# Sixteen-letter chemistry aside: side-chain swaps in an antibody against ferredoxin:thioredoxin reductase

Our target was ferredoxin:thioredoxin reductase from the Asgard group.

Target sequence: MKEKTAEDVSKYVKQVADKRGWILHPNDDGTLDMLVDGLKDYYNRVGYFNCPCRDSYEDMKFDRDIMCPCDYAQPDIDEFGRCYCALFLDPDFDFKVEIEMIPERRPEEKW

Starting antibody Fv, with heavy (H:) and light (L:) chains each numbered sequentially: VH: QVQLQQSGPDVVRPGVSVKISCKGSGYPLIVKKIHWVKQSHAKSLEWIGVIAKSRTKSKYNQKFKGKAAITVDKSSSTAYLELARLTSEDSAIYYCASLNPFLDMSYWGQGTSVTVSS VL: DIVLTQSPATLSVTPGDSVSLSCRASQTVGNKLHWYQQKSHESPRLLIKYISERLSGIPSRFSGSGSGTDFTLSINSVETEDFGMYFCQQDHIHMTTFGAGTKLELK

The two are predicted to dock like this:
């Protein structure tokens, strides 16, 4: 199994963002690097990308809806301008206006 | 950088309650849960519980059910730990922490000393 | 609730010794077993995540191993800066537990 590098994962998340019409979290404070590194380490250990901000079962059968990009990303971006972990943003998202916690869309029984 | 600032120390009498605050700052968008941890005089750590900030819902260590109540004020990014009907066994340092090993997150508040004396 | 049992409670060693700290879980925690170090008058810090992955900046003398319910933190050639408390922590299936800790001390 070929391990992914941080560069591989950076390219992947950029491709996802471009395809969906999203942008990535800024890296001026290292946040994007943190998210990419976490995704890389998780993938190399477990075999798929999981939301960095949600608990994982480490079993794809239970994590399918929160694999990154998750089932909830587009609705959260539409409503709040960002996905749950803020990796993916609406192109017009403005960090200076408001920092608000996104309500969890994942059904409670899966939490 | 995420920082967690806790309220100052409390010295209280047995039987009353105390409420400890934990205010987050930095990049709060990635801080999704706040844990509370008790450190006794013997230096042991005990997990009290966690609040998922996005759901305002708490989960507790069974030992602390009925003793602890964890809440969050979404508007101020502040989590609270309330300890009820205090006894001398509740005297400890209480930490709030944002723990997410996925992201190498291990951010701890400075600790709040609670002393219960008669 | 998952209980983590750490042993021994205290390890008294001379710098240069190699030691192993045990953490045993009451049920499987999968890969979600982490180790924290706490030096005097400091908050705990994450040392090793997911059994064996050292965080950036952690010396290679620290290593983690184990699986299922039986986990070990190893320190090869203890240095004086290593004295303090060591805690295992699990976060399997939305619950968190810490062990009571192992104190690593001089002598």
């Amino acid at each position: 199994m070929k391990e992914k590098t941080a560069e591989d994962v950076s390219k992947y998340v950029k491709q996802v963002a471009d395809k969906r019409g999203w942008i990535l979290h800024p890296n001026d404070d290292g946040t994007l690097d943190m998210l990419v590194d976490g995704l890389k380490d998780y993938y190399n250990r477990v075999g798929y990308f999981n939301c960095p901000c949600r608990d994982s079962y480490e079993d794809m059968k239970f994590d399918r809806d929160i694999m990154c990009p998750c089932d909830y990303a587009q609705p959260d971006i539409d409503e709040f301008g960002r996905c749950y972990c803020a990796l993916f943003l609406d192109p017009d998202f403005d960090f200076k206006v408001e920092i608000e916690m996104i309500p969890e869309r994942r059904p409670e029984e899966k939490w | 950088q995420v920082q967690l600032q806790q309220s100052g120390p409390d010295v209280v009498r047995p039987g009353v309650s105390v409420k400890i605050s934990c205010k987050g700052s930095g990049y709060p968008l990635i801080v999704k849960k706040i844990h509370w941890v008790k450190q006794s005089h013997a230096k042991s750590l005990e997990w009290i519980g966690v609040i998922a900030k996005s759901r305002t819902k708490s989960k507790y260590n069974q030992k602390f059910k009925g003793k602890a109540a964890i809440t969050v004020d979404k508007s101020s990014s502040t989590a609270y730990l309330e300890l009820a009907r205090l006894t001398s066994e509740d005297s400890a340092i209480y930490y709030c922490a944002s723990l997410n090993p996925f992201l190498d997150m291990s951010y701890w508040g400075q600790g709040t000393s609670v002393t219960v004396s008669s | 609730d998952i209980v983590l049992t750490q042993s021994p409670a205290t390890l008294s060693v001379t710098p240069g010794d190699s030691v192993s700290l045990s953490c045993r879980a009451s049920q499987t925690v999968g890969n979600k077993l982490h180790w924290y170090q706490q030096k005097s008058h400091e908050s705990p810090r994450l040392l090793i995540k997911y059994i064996s992955e050292r965080l950036s900046g952690i010396p290679s003398r620290f290593s983690g191993s184990g699986s299922g319910t039986d986990f070990t933190l190893s320190i090869n050639s203890v240095e004086t800066e290593d004295f303090g408390m060591y805690f295992c922590q699990q976060d399997h299936i939305h619950m968190t537990t810490f062990g009571a800790g192992t104190k690593l001390e001089l002598k």

Every structure and binding outcome here came from computation, not measurement.

## Round 1: H:K57→N, H:N100→L, L:E53→I

We began with three polar contacts. H:K57 and L:E53 formed salt bridges with the target's E108 and R45 (target residues carry no prefix), while H:N100 hydrogen-bonded to the P52 backbone. With these swaps, binding was expected to drop sharply relative to the parent sequence, our best design so far. Each replacement only grazed its partner, so lost polar pairing probably mattered.

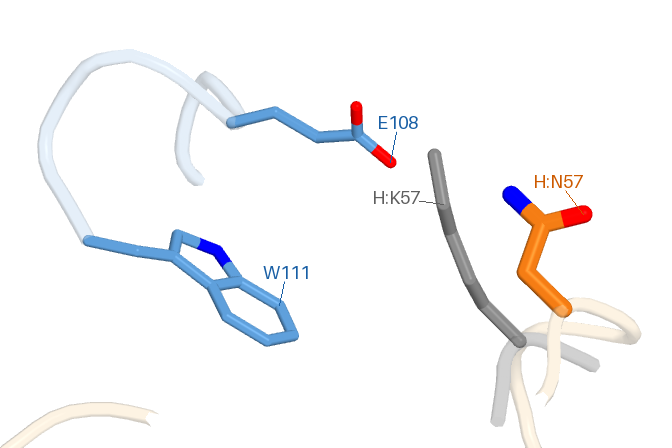
H:K57→N near E108 and W111, with the old side chain gray, the new one orange and the target blue. Here and below, any dashes link polar atoms that lie close in one sampled model; some don't hold up in repeat predictions, and the text doesn't count them.

## Round 2: H:Y27→D, H:K57→N

H:Y27 had no steady contact, and H:K57 paired with E108. The predicted effect was unfavorable. H:D27 made no lasting contact either, while H:N57 hydrogen-bonded to E108 and touched W111. Elsewhere, L:K49 lost its salt bridge to D41, but the contacts offered no clear explanation.

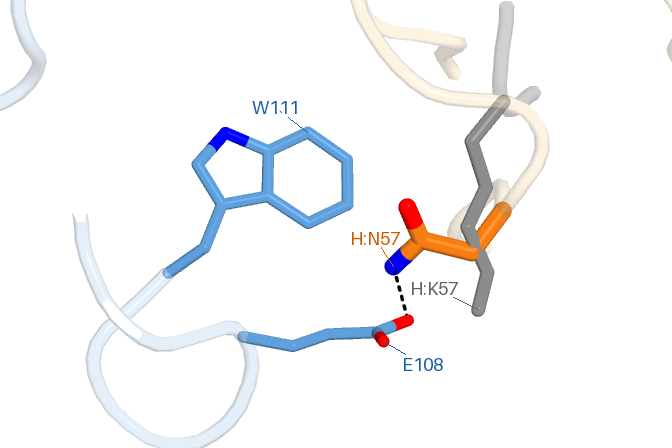
H:K57→N beside E108 and W111.

## Round 3: H:K32→H, H:S54→T, H:F102→Q, L:N31→T

H:K32 touched C53 and Y84, close to the like-charged R82. H:S54 hydrogen-bonded to Y84, and L:N31 to E58. H:F102, in CDR-H3, lay against G38, L39, Y42 and N50 through P52.

When these swaps went in, predicted binding improved, and they became part of the parent sequence. H:Q102 hydrogen-bonded to the G38 and N50 backbones, which phenylalanine's ring cannot do. L:T31 bonded to both R45 and E58, while H:H32 and H:T54 rested on M101. New hydrogen bonds and less repulsion may both have helped.

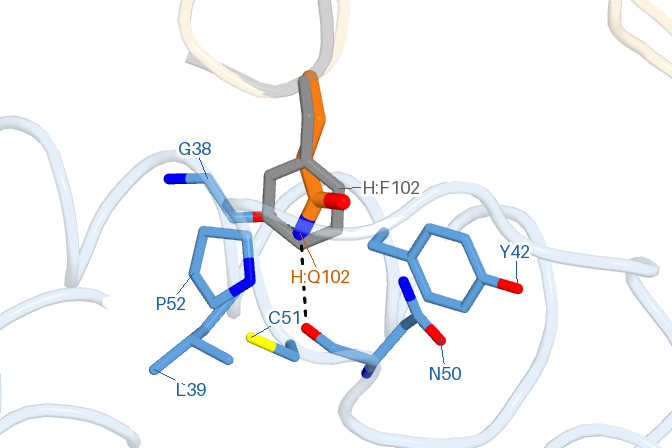
H:F102→Q among G38, L39, Y42, N50, C51 and P52.

## Round 4: H:K57→R, H:L103→D, L:Y50→T

H:K57 touched E108, H:L103 nestled against M34, L35 and P52, and L:Y50 leaned on R45. According to the model, these swaps greatly weakened binding. No reliable pose emerged, so I can only suspect the cost of putting a charge against that hydrophobic patch.

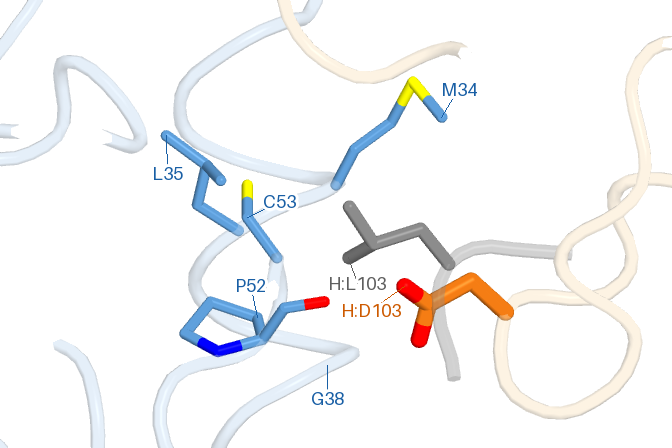
H:L103→D with M34, L35, G38, P52 and C53.

## Round 5: H:I30→F, H:V31→I

In CDR-H1, H:I30 by now had no steady contact, and H:V31 only brushed M101. With both swaps, predicted affinity rose, and they were carried forward. H:F30 reached T31, M34 and C53, while H:I31 remained peripheral. The larger ring plausibly covered nonpolar surface that isoleucine had left open.

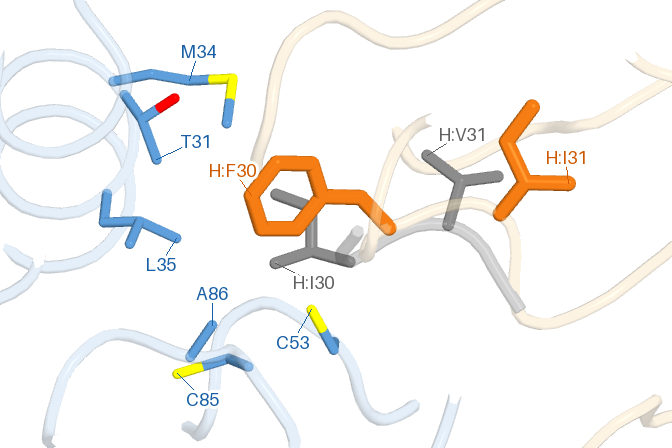
H:I30→F and H:V31→I near T31, M34, L35, C53, C85 and A86.

## Round 6: H:T54→R, H:K57→H, H:K59→I, H:L103→R

H:T54 lay along Y84 and M101 through P103, H:K57 paired with E108, H:K59 held W111, and H:L103 covered its hydrophobic patch. Basically, these swaps pushed predicted binding far down. H:R54 approached the positive R82, and the other replacements largely let go. Repulsion and lost packing probably added up.

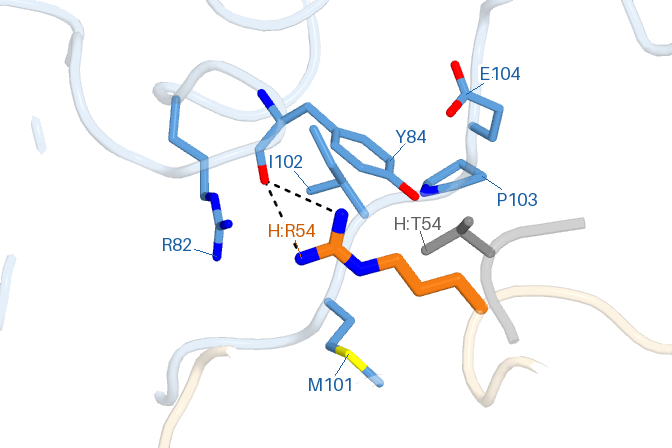
H:T54→R with R82, Y84 and M101 through E104.

## Round 7: H:L29→I, H:I31→F, H:K33→R, L:T31→P

H:L29 touched R82 and I99, H:I31 skimmed M101, H:K33 paired with D55, and L:T31 bonded to R45 and E58. This variant was expected to bind less well than the parent sequence. H:I29 shifted to C53 and C85, H:F31 stayed marginal, and H:R33 kept the salt bridge. Proline has neither a hydroxyl nor a backbone NH, and the hydrogen bonds lost at L:P31 were a likely cost.

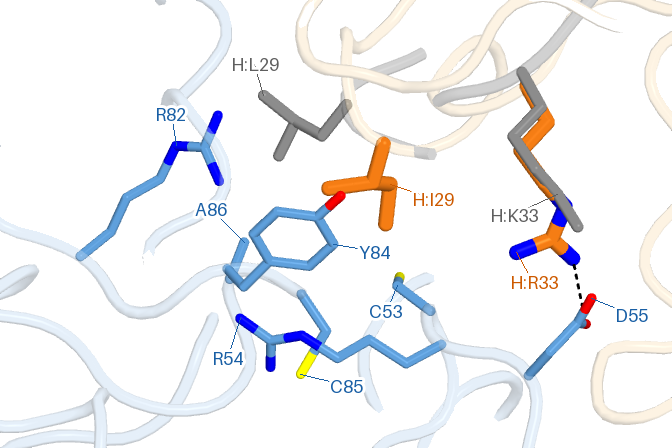
H:L29→I and H:K33→R near C53, R54, D55, R82 and Y84.

## Round 8: H:S58→A, L:I93→R

H:S58 grazed W111, and L:I93 rested on Y57. The predicted effect was essentially nil. H:A58 made no steady contact, while L:R93 still lay against Y57, presumably because arginine's long stem can pack much as isoleucine does.

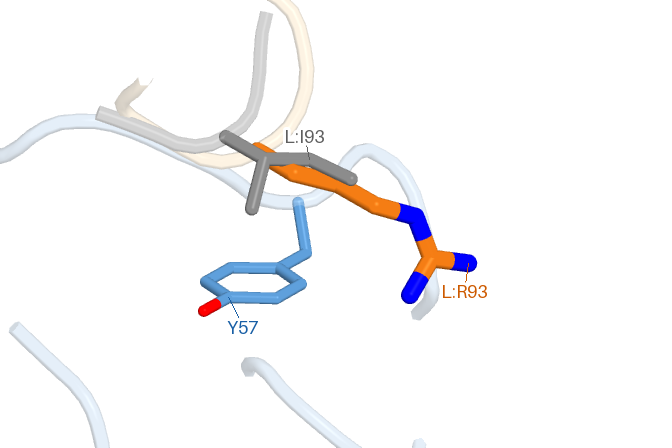
L:I93→R beside Y57.

## Round 9: H:K57→A, H:M105→Q, L:E53→T

H:K57 and L:E53 held their salt bridges to E108 and R45, while H:M105 had no stable partner. When these swaps were introduced, modelled binding held steady. Both bridges vanished, H:A57 touched W111, and H:Q105 brushed M34. Those bridges seemed dispensable, although a new one between H:R55 and E104 may have compensated.

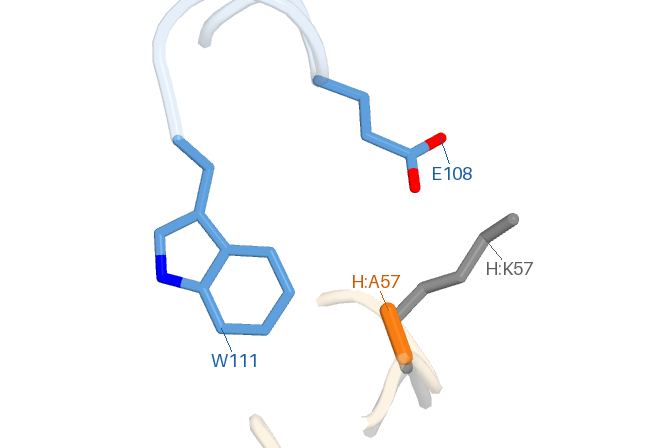
H:K57→A with E108 and W111.

## Round 10: H:F30→S, H:L103→P

H:F30 and H:L103 shared M34 and together covered T31, L35, P52 and C53. In the model, these swaps reduced binding severely. H:S30 scarcely reached C53, and H:P103 kept only M34. Nearby, H:N100 and H:Q102 lost hydrogen bonds to P52 and N50, so proline may also have distorted CDR-H3.

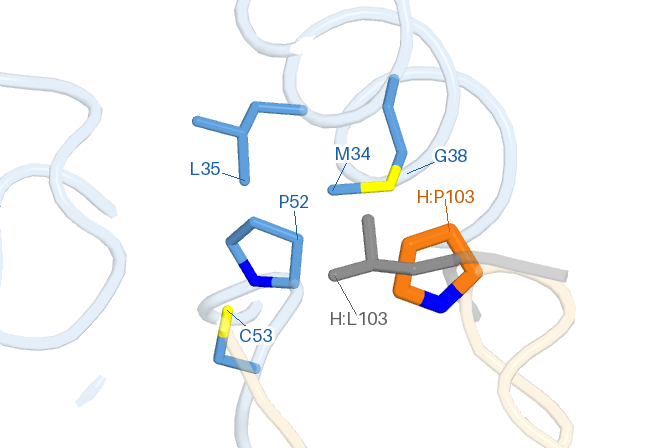
H:L103→P near M34, L35, G38, P52 and C53.

## Round 11: H:A52→S, L:H92→F, L:I93→R

H:A52 touched W111, L:H92 skimmed Y57, and L:I93 rested on it. With these swaps, computed affinity rose, and all three joined the parent sequence. H:S52 kept W111, L:F92 settled against E58, and L:R93 hydrogen-bonded to the Y57 backbone. That arginine had brought no gain in round 8, so it probably either needed its new partners or contributed little.

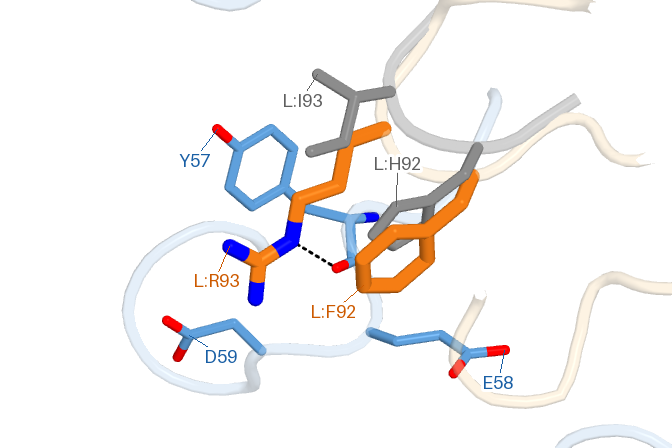
L:I93→R and L:H92→F beside Y57, E58 and D59.

## Round 12: H:K57→A, H:S58→A, H:M105→Q

H:K57 contacted E108 and W111, H:S58 grazed W111, and H:M105 now touched M34. Basically, these swaps moved predicted binding nowhere. H:A57 kept only W111, and H:A58 and H:Q105 made just glancing contact. Again the E108 salt bridge looked optional, perhaps because water competes for such pairs.

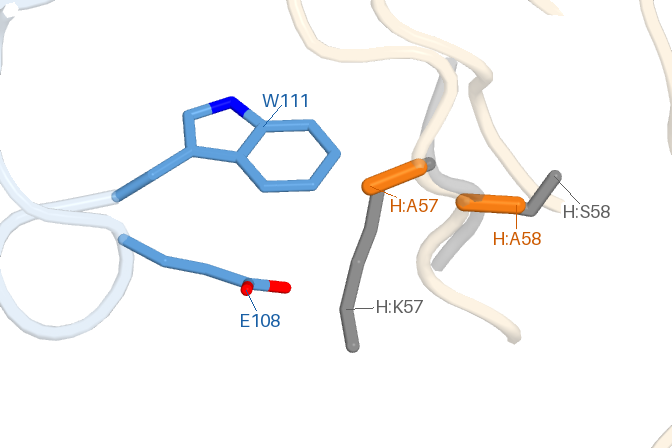
H:K57→A and H:S58→A near E108 and W111.

## Round 13: H:S52→P, L:T31→A, L:F92→Y, L:R93→K

H:S52 touched W111, L:T31 bonded to R45 and E58, L:F92 lay against E58, and L:R93 bonded to Y57. Binding was expected to fall far below that of the parent sequence. H:P52 and L:K93 kept their packing, but the hydrogen bonds from these light-chain positions disappeared and L:Y92 lost contact. H:T54 also came away from E104, suggesting that two regions had loosened.

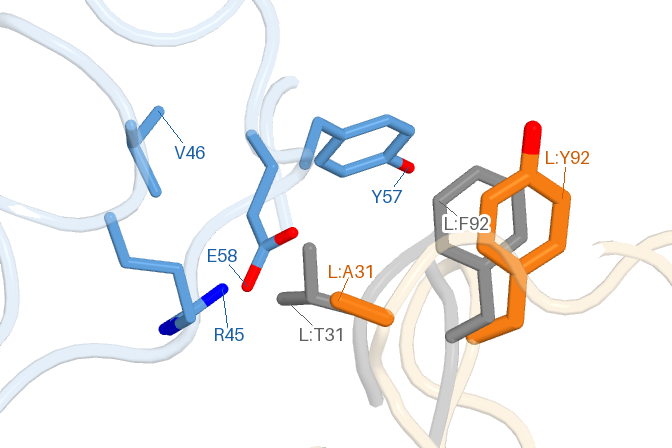
L:T31→A and L:F92→Y with R45, V46, Y57 and E58.

## Round 14: H:K33→Y, L:F92→Y, L:H94→N

H:K33 paired with D55, L:F92 touched E58, and L:H94 contacted D55, Y57, K110 and W111. The predicted effect was about neutral. H:Y33 and L:N94 both rested on W111, while L:Y92 only skimmed Y57 and E58. New aromatic packing may have offset the lost salt bridge.

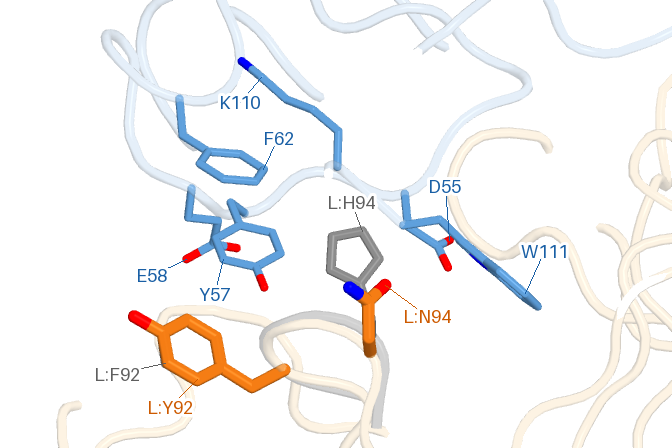
L:H94→N and L:F92→Y near D55, Y57, E58, K110 and W111.

## Round 15: H:K33→F, H:L103→R, L:G30→T, L:H94→S

H:K33 and L:H94 both met D55, H:L103 sat against M34, L35 and P52, and L:G30 grazed E58. When these swaps were made, predicted binding declined. H:F33 found W111 and L:T30 hydrogen-bonded to E58, but L:S94 loosened and H:R103 had no steady contact. Giving up the hydrophobic patch probably helped outweigh the gains.

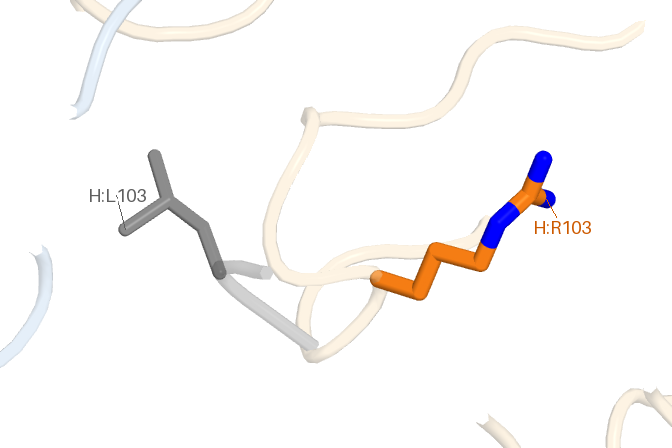
H:L103→R, with the old binder laid onto the new pose and no target residue close enough to draw.

## Round 16: H:K59→F, L:T31→R, L:F92→L

H:K59 bonded to the W111 backbone, L:T31 to R45 and E58, and L:F92 touched E58. According to the model, these swaps weakened binding. H:F59 kept W111 without the hydrogen bond, L:L92 lost contact, and L:R31 faced the like-charged R45. Repulsion and missing hydrogen bonds were the likely causes.

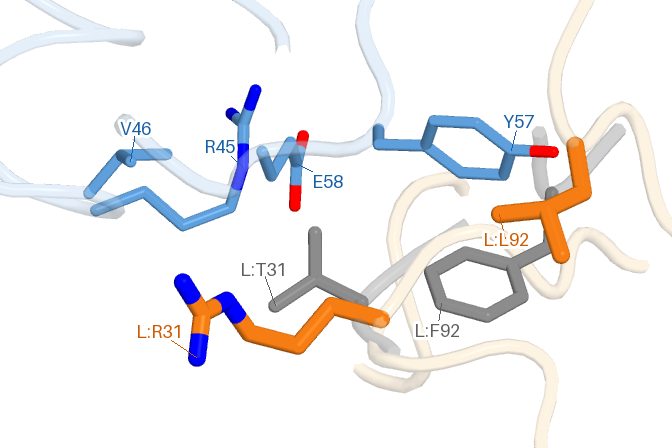
L:T31→R and L:F92→L with R45, V46, Y57 and E58.

## What this target wants from a binder

The best design combined the swaps from rounds 3, 5 and 11. It had a confidently modelled interface and was predicted to bind far better than the start.

Final sequence: VH: QVQLQQSGPDVVRPGVSVKISCKGSGYPLFIHKIHWVKQSHAKSLEWIGVISKTRTKSKYNQKFKGKAAITVDKSSSTAYLELARLTSEDSAIYYCASLNPQLDMSYWGQGTSVTVSS VL: DIVLTQSPATLSVTPGDSVSLSCRASQTVGTKLHWYQQKSHESPRLLIKYISERLSGIPSRFSGSGSGTDFTLSINSVETEDFGMYFCQQDFRHMTTFGAGTKLELK

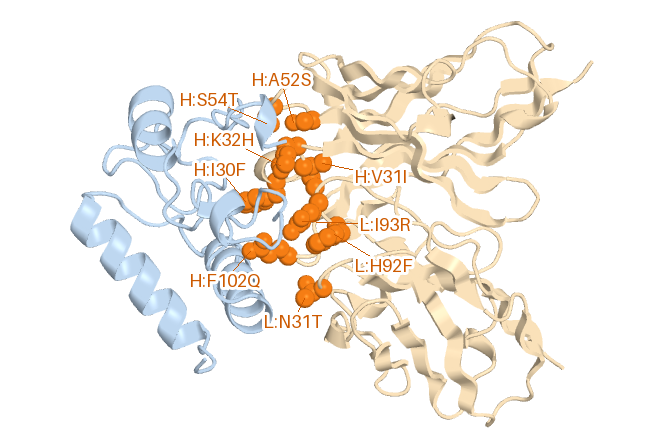
The final complex, target pale blue and binder pale orange, with side chains changed from the start as orange spheres.

Since swaps always came in groups, our lessons about single positions remained inferences. The predictions favored hydrophobic cover around M34, L35, P52 and C53, supplied by H:F30 and H:L103. Beside that patch, they favored neutral hydrogen-bonding side chains, with H:N100 and H:Q102 addressing the target's backbone. They also favored small hydroxyl-bearing residues: H:T54 at Y84, and L:T31 between R45 and E58. L:F92 and L:R93 suited the Y57–E58 loop, and H:K59 suited W111.

The salt bridges from H:K33, H:K57 and L:E53 looked replaceable. What the predictions discouraged was charge or proline at H:103, a small polar residue at H:30, losing the hydrogen bonds of L:T31, and placing arginine next to the target's R45 or R82.